User: I want to learn what makes a binder better against one target, ferrous iron uptake system protein A (FeoA) from Flavobacteriales. Its sequence, possibly one domain of the protein, is: MTLTVNKMKRGEKYLIKEVNTEMLPIKLLELGCLPGNEIKLVEIAPLGDPFYLIINDIHLAIRKEMGQYIEIEPCKSTTNE
The starting binder, a 65-residue minibinder, is: DHRVGKLIIYAFAAREQGDEKEFERLLKEALRVAKEQRIKLSEQGIYQMLKELEENGIMKFPLNQ
How does it sit?

Model: First, a caution: nothing here was measured, and both the structures and the binding outcomes are computed. In the model, helix 1 of the binder lies along the target's E43–P50 stretch. There I9 packs on E43, I44, A45 and P50, Y10 hydrogen-bonds to E43, F12 packs on P50 and R63, and E16 forms a salt bridge with R63. The binder's strand, residues 58 to 61, pairs with the target's strand edge: M59 and F61 make backbone hydrogen bonds to A61 and H59, while I58 packs on K27, L28 and I62. L53, on helix 3, covers P50, A61, I62 and R63. This design is the first baseline.

User: Start with helix 1. Rate Y10F/F12L as positive, negative, or null for affinity.

Model: Y10 hydrogen-bonds to the target's E43 and packs on E43, A45 and P46; F12 packs on P50 and R63. Null, most likely, so the baseline stays. F10 keeps E43 and P46 but loses the hydrogen bond, and L12 keeps only P50. The binder's A13 gains packing on P46 and L47, which may offset those losses.

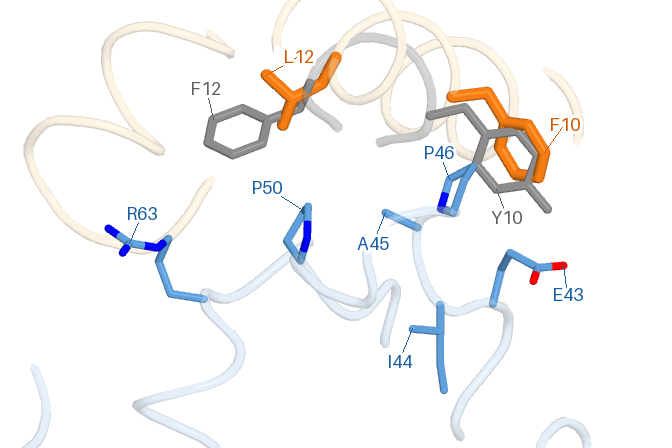
Y10F/F12L near the target's E43, P46, P50 and R63, with the old side chains in gray, the new ones in orange and the target's residues in blue. Here and below, any dashes link polar atoms that lie close in one sampled model; the text counts only contacts that most of the models share.

User: Next step, A13R/F61M. Does this pair give the binder better affinity than the baseline has?

Model: A13 only grazes the target's A45, P46 and D49. F61 packs on Y52, H59, L60 and A61, with its backbone bonded to H59. The prediction is yes, better affinity, and this becomes the new baseline. R13 forms a salt bridge with D49, hydrogen-bonds to the backbone of P46 and packs on P46 and L47, though it also sits near the like-charged R63. M61 keeps everything but the A61 packing. The new salt bridge may help, but the two mutations aren't separated here.

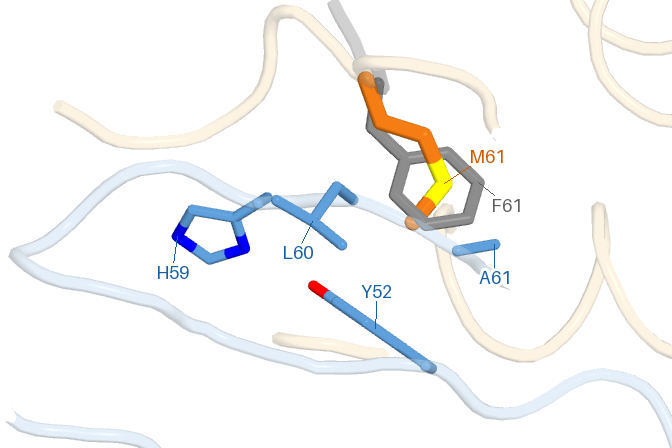
F61M beside the target's Y52, H59, L60 and A61.

User: What about K6D/N56M/M59Y? Would it make the binder better?

Model: K6 packs on the target's E43 and Y52, N56 lightly touches P25 and M66, and M59 packs on A61 while its backbone bonds to the same residue. Probably not; it looks far worse, and the baseline is kept. The model no longer settles on a trustworthy placement, so there are no new contacts to read. One likely contributor is K6D, which puts a negative charge where the binder had a positive one facing E43, but the other two mutations can't be cleared.

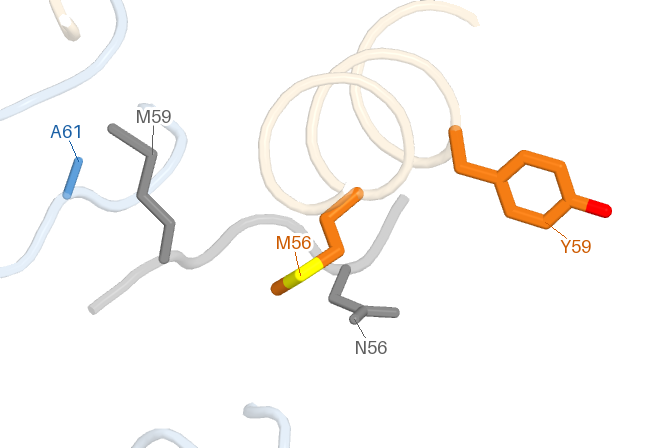
M59Y and N56M near the target's A61, with the variant laid onto the earlier design's pose.

User: Now R13Y/G57S/I58L. Is this variant better, worse, or the same as the baseline?

Model: R13 has the D49 salt bridge and P46 contacts just described. G57 bonds backbone to backbone with R63, and the binder's I58 now packs on the target's P25, K27, L28, I62 and M66. Worse, by prediction, so the baseline stands. Y13 still packs on P46 and L47 but has no charge to offer D49. S57 keeps its backbone bond, while L58 trades P25, I62 and M66 for L31 and L60. Poorer coverage by L58 may be part of the cause.

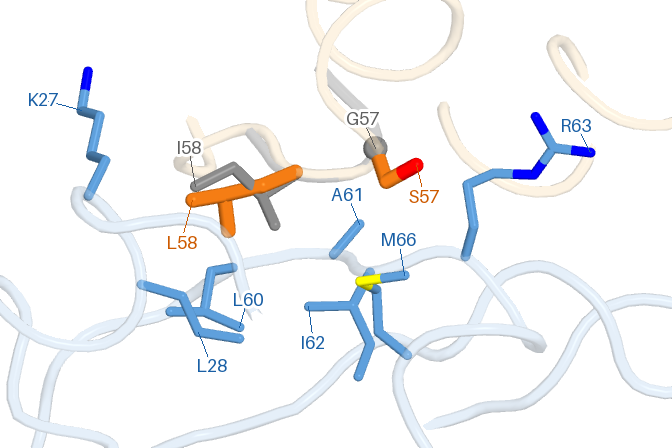
I58L and G57S near the target's K27, L28, L60, I62, R63 and M66.

User: Keep position 58 in view. What is the impact of E52D/E54K/I58F on binding strength?

Model: E52 and E54 have no steady contact with the target, and I58 packs as before. Binding strength is predicted to increase, and this is the new baseline. F58 covers P25, K27, L28 and I62, giving up M66. K54 brushes R63, D52 still touches nothing, and the binder's R13 adds a hydrogen bond to the backbone of D49. A large aromatic ring plausibly suits this greasy patch, though the mutations came together.

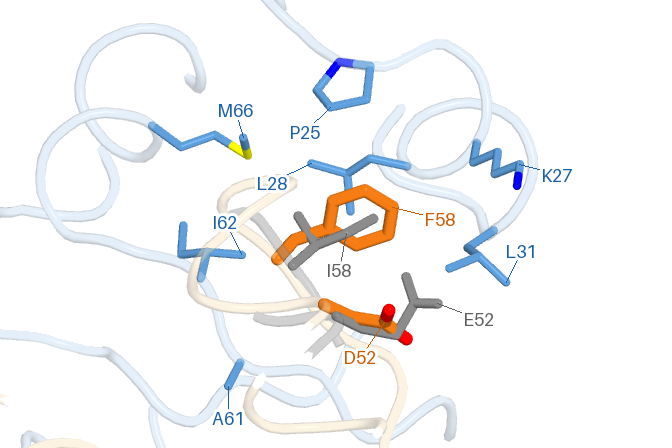
I58F and E52D, with the target's P25, K27, L28, I62 and M66.

User: Does I9S/K54R/M59A make this a better binder?

Model: I9 packs on the target's E43, I44, A45, P50 and Y52. K54 just grazes R63, and M59 packs on A61 besides its backbone bond. No, a worse one, the model says, and the baseline holds. S9 has only faint contact with A45, P50 and Y52. A59 keeps the backbone bond but loses the packing, and R54 changes little. Swapping a greasy side chain for a small polar one at position 9 is a likely reason, with M59A possibly adding to it.

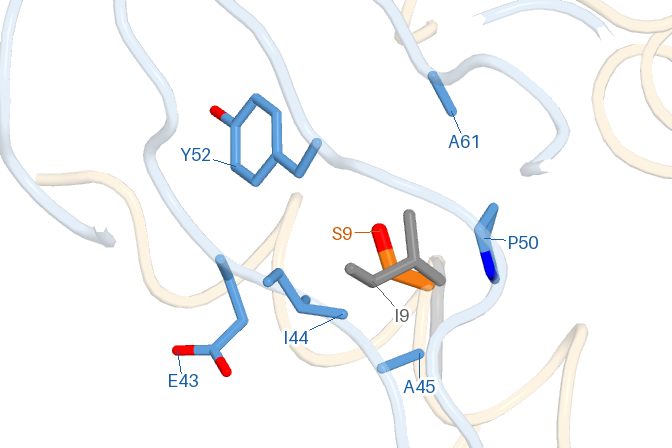
I9S near the target's E43, I44, A45, P50 and Y52.

User: Rate F12A/E16Y/L53F as positive, negative, or null.

Model: F12 packs on P50 and R63, E16 has its salt bridge with R63, and L53 packs on P50, A61, I62 and R63. Negative, most likely; the baseline is unchanged. A12 barely reaches P50, and Y16 has no charge with which to hold R63. F53 touches the same four residues as L53. The loss of bulk at 12 and of charge at 16 probably matters, in proportions this step can't show.

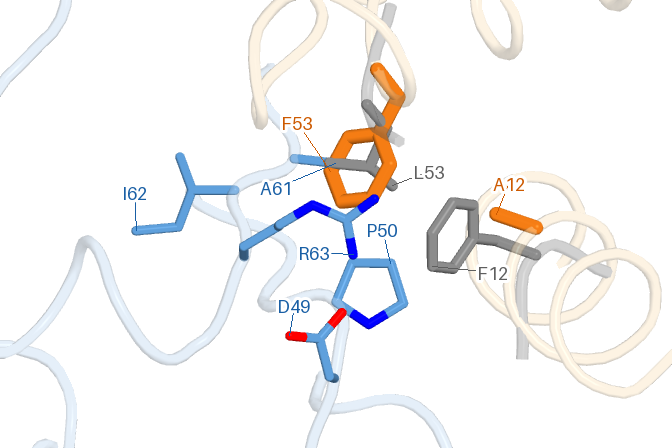
L53F and F12A around the target's P50, A61, I62 and R63.

User: And Q44A/K54L? Does it give better affinity than the baseline has?

Model: Q44 has no steady contact with the target, and K54 only skims R63. No, poorer affinity is predicted, so the baseline stays. A44 touches nothing and L54 skims R63 just as lightly. E16 now also sits near the like-charged D49, but the contacts don't really explain the drop.

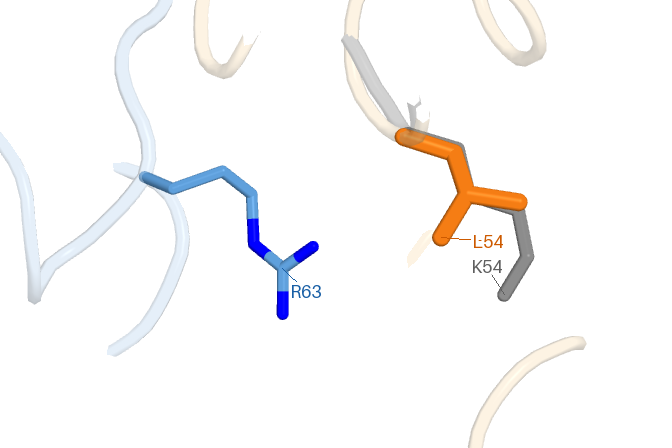
K54L beside the target's R63.

User: Would R13K/R15M/K60V make the binder better?

Model: R13 has its salt bridge with D49, hydrogen bonds to the backbones of P46 and D49, and packing on P46 and L47. R15 touches nothing steadily, and the binder's K60 packs on the target's L31 and I58. Probably not; it looks unchanged, and the baseline is kept. K13 retains packing on P46 and a hydrogen bond to the backbone of D49, but not the salt bridge. V60 makes only light contacts, and M15 makes none. Binding seems to tolerate a thinner set of contacts here.

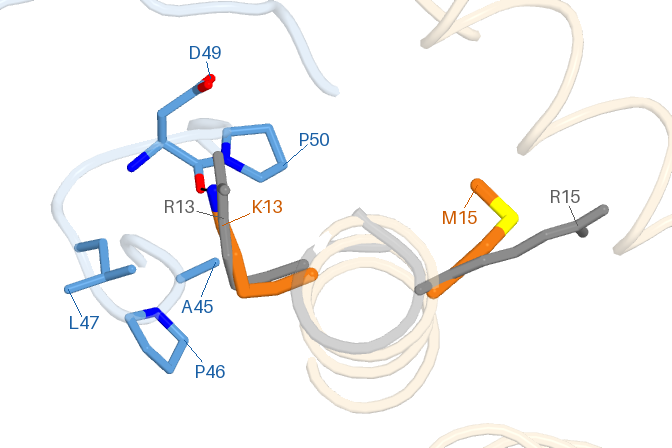
R13K and R15M near the target's P46, L47 and D49.

User: Try F12Y/L53Q/K54D. Better, worse, or the same?

Model: F12 packs on P50 and R63, L53 covers P50, A61, I62 and R63, and K54 brushes R63. Worse, as predicted, and not carried forward. Y12 still packs on P50 and gains a hydrogen bond to R63, but Q53 packs on R63 alone and D54 touches nothing. A polar side chain at 53, where the neighbors are largely greasy, is a plausible cause.

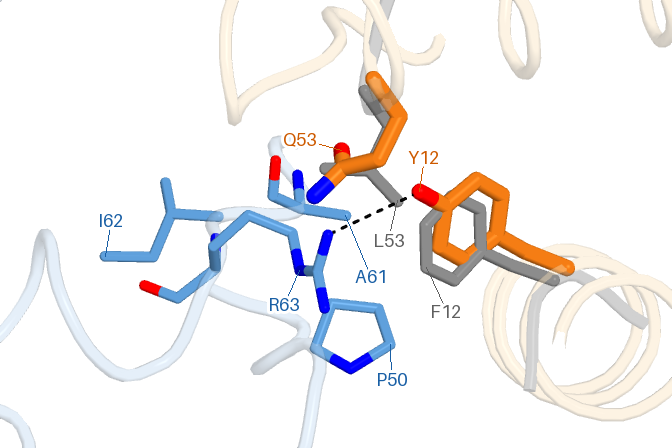
L53Q and F12Y near the target's P50, A61, I62 and R63.

User: What does H2E/R13A/M61L do to binding strength?

Model: H2 packs on the target's V42, Y52 and I54. R13 has its D49 and P46 contacts, and M61 packs on Y52, H59 and L60 with a backbone bond to H59. Binding strength is predicted to decrease, so the baseline remains. E2 loses I54 and A13 makes only faint contacts, yet L61 keeps all its contacts and adds A61. Elsewhere, E16 loses its salt bridge with R63 and I9 comes off I44. Those losses may matter, but no single mutation can be blamed.

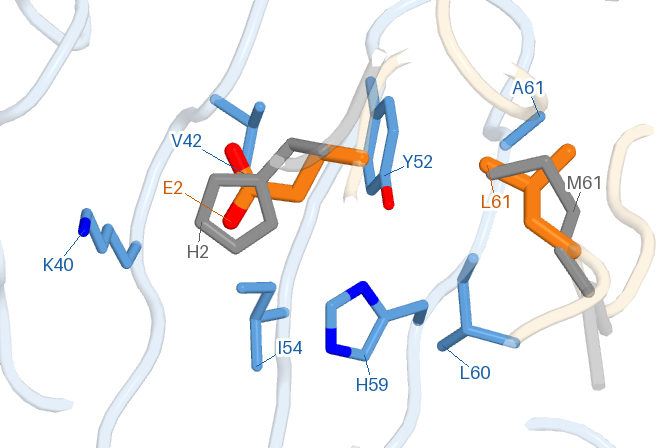
M61L and H2E near the target's V42, Y52, I54, H59, L60 and A61.

User: Does L53F/M61K make it a better binder?

Model: L53 and M61 start with the contacts already given. No, a much worse one is predicted, and the baseline stays. F53 again reaches the same four residues, while K61 keeps Y52, H59 and its backbone bond but loses L60. F12 also loses its packing on P50 and R63. A charged side chain at 61, in place of a greasy one, is the likelier problem, though L53F isn't ruled out.

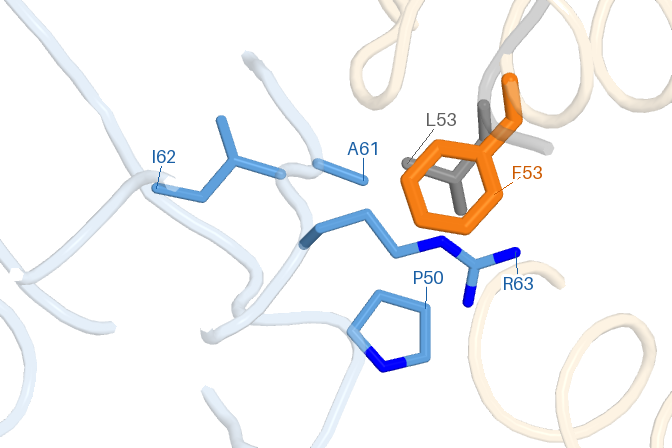
L53F against the target's P50, A61, I62 and R63.

User: Rate F58L/M61L for affinity.

Model: F58 packs on P25, K27, L28 and I62; M61 packs on Y52, H59 and L60. Negative, most likely, with the baseline kept. L58 loses I62, while L61 gains A61. The E16 salt bridge with R63 disappears, and I9 loses I44 and Y52. The smaller, non-aromatic side chain at 58 may fill its patch less well.

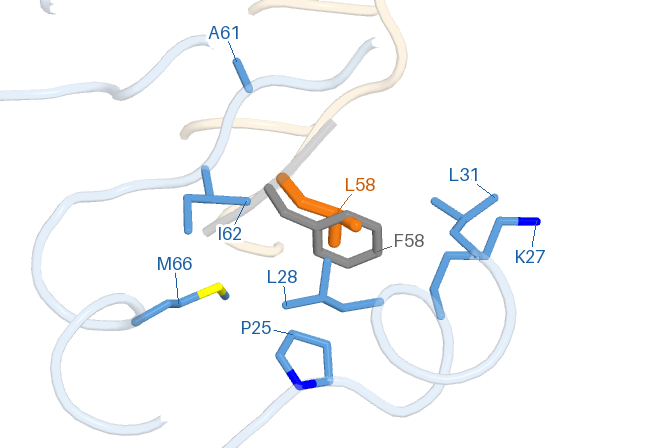
F58L near the target's P25, K27, L28 and I62.

User: Suppose the ring stays but gains a hydroxyl: Q17N/F58Y/L63F. Better affinity than the baseline?

Model: Q17 packs on L47, F58 packs as before, and L63 lightly touches Y52 and H59. No, poorer affinity is expected, and the baseline holds. Y58 keeps every contact and adds M66, and F63 packs more firmly on Y52 and H59. N17, however, only grazes L47, and E16 loses its salt bridge with R63. The added polarity at 58 may be unwelcome, but the contacts there don't show it.

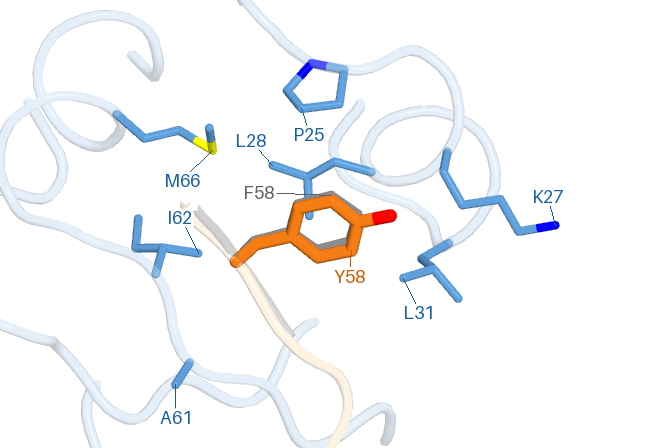
F58Y near the target's P25, K27, L28, I62 and M66.

User: Would H2M/F12Y/F58A be better?

Model: H2 packs on V42, Y52 and I54, F12 on P50 and R63, and F58 on its usual four residues. Probably not; it looks worse, so the baseline stands. A58 reaches only L28. M2 swaps I54 for H59, and Y12 keeps its packing and gains a hydrogen bond to R63. The E16 salt bridge is lost again. The shrunken side chain at 58 is a likely reason.

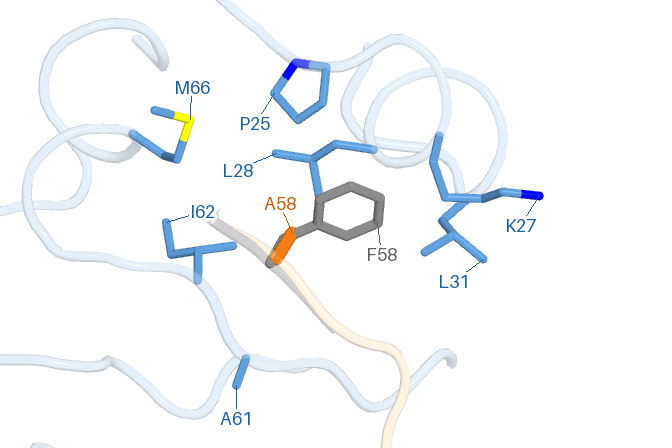
F58A near the target's P25, K27, L28 and I62.

User: And R13A/A30T/N64H: better, worse, or the same?

Model: R13 has the salt bridge and hydrogen bonds described earlier, A30 has no steady contact, and N64 hydrogen-bonds to the target's H59. The same, by prediction; the baseline is unchanged. A13 barely touches A45, P46 and D49, T30 touches nothing, and H64 only grazes H59. The contacts at 13 and 64 look dispensable in this setting, unless one change masks another.

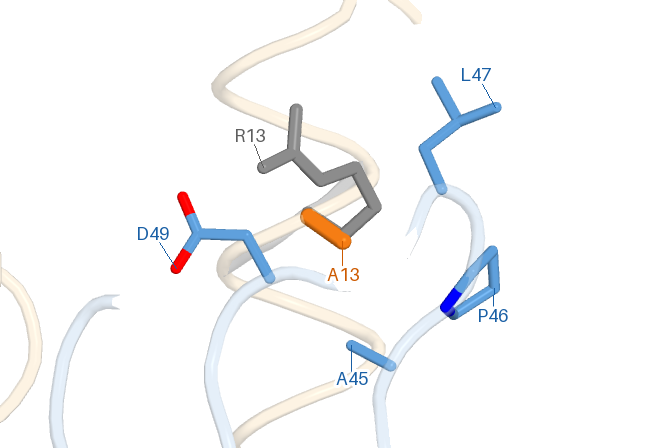
R13A near the target's A45, P46, L47 and D49.

User: So which design comes out on top?

Model: The one from the E52D/E54K/I58F step, which also carries A13R/F61M. It is predicted to bind better than the start. Its sequence is: DHRVGKLIIYAFRAREQGDEKEFERLLKEALRVAKEQRIKLSEQGIYQMLKDLKENGFMKMPLNQ

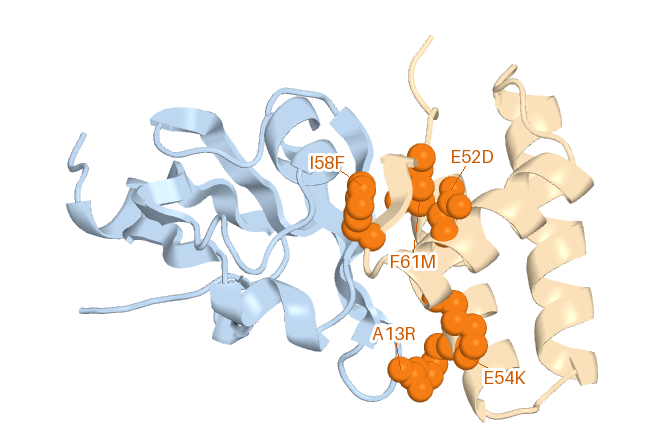
The whole final complex, with the target in pale blue, the binder in pale orange, and the side chains that differ from the start as orange spheres.

User: What does this target want from a binder, then?

Model: The predictions favor a greasy core with a few well-placed charges. Position 58 faces P25, K27, L28 and I62 and does best as phenylalanine; leucine, tyrosine and alanine all appear in weaker variants, always alongside other mutations. Position 9 favors a greasy side chain such as isoleucine against I44, A45 and P50. Position 53 favors leucine over P50, A61 and I62: glutamine came with a loss, and phenylalanine did too, despite equal contacts. Position 12 wants bulk against P50, and leucine may serve as well as phenylalanine.

At 61, methionine is the best seen, and lysine looks like one to avoid. The backbone pairing of 59 and 61 with the target's A61 and H59 is worth preserving, though it doesn't guarantee strength. Keep E16 opposite R63, and be wary of an acid at position 6, near E43. R13 reaches D49 nicely, but lysine or alanine there came out about even in some combinations, so its charge seems helpful at most. Since nearly every step joined several mutations, these are leanings to test one at a time.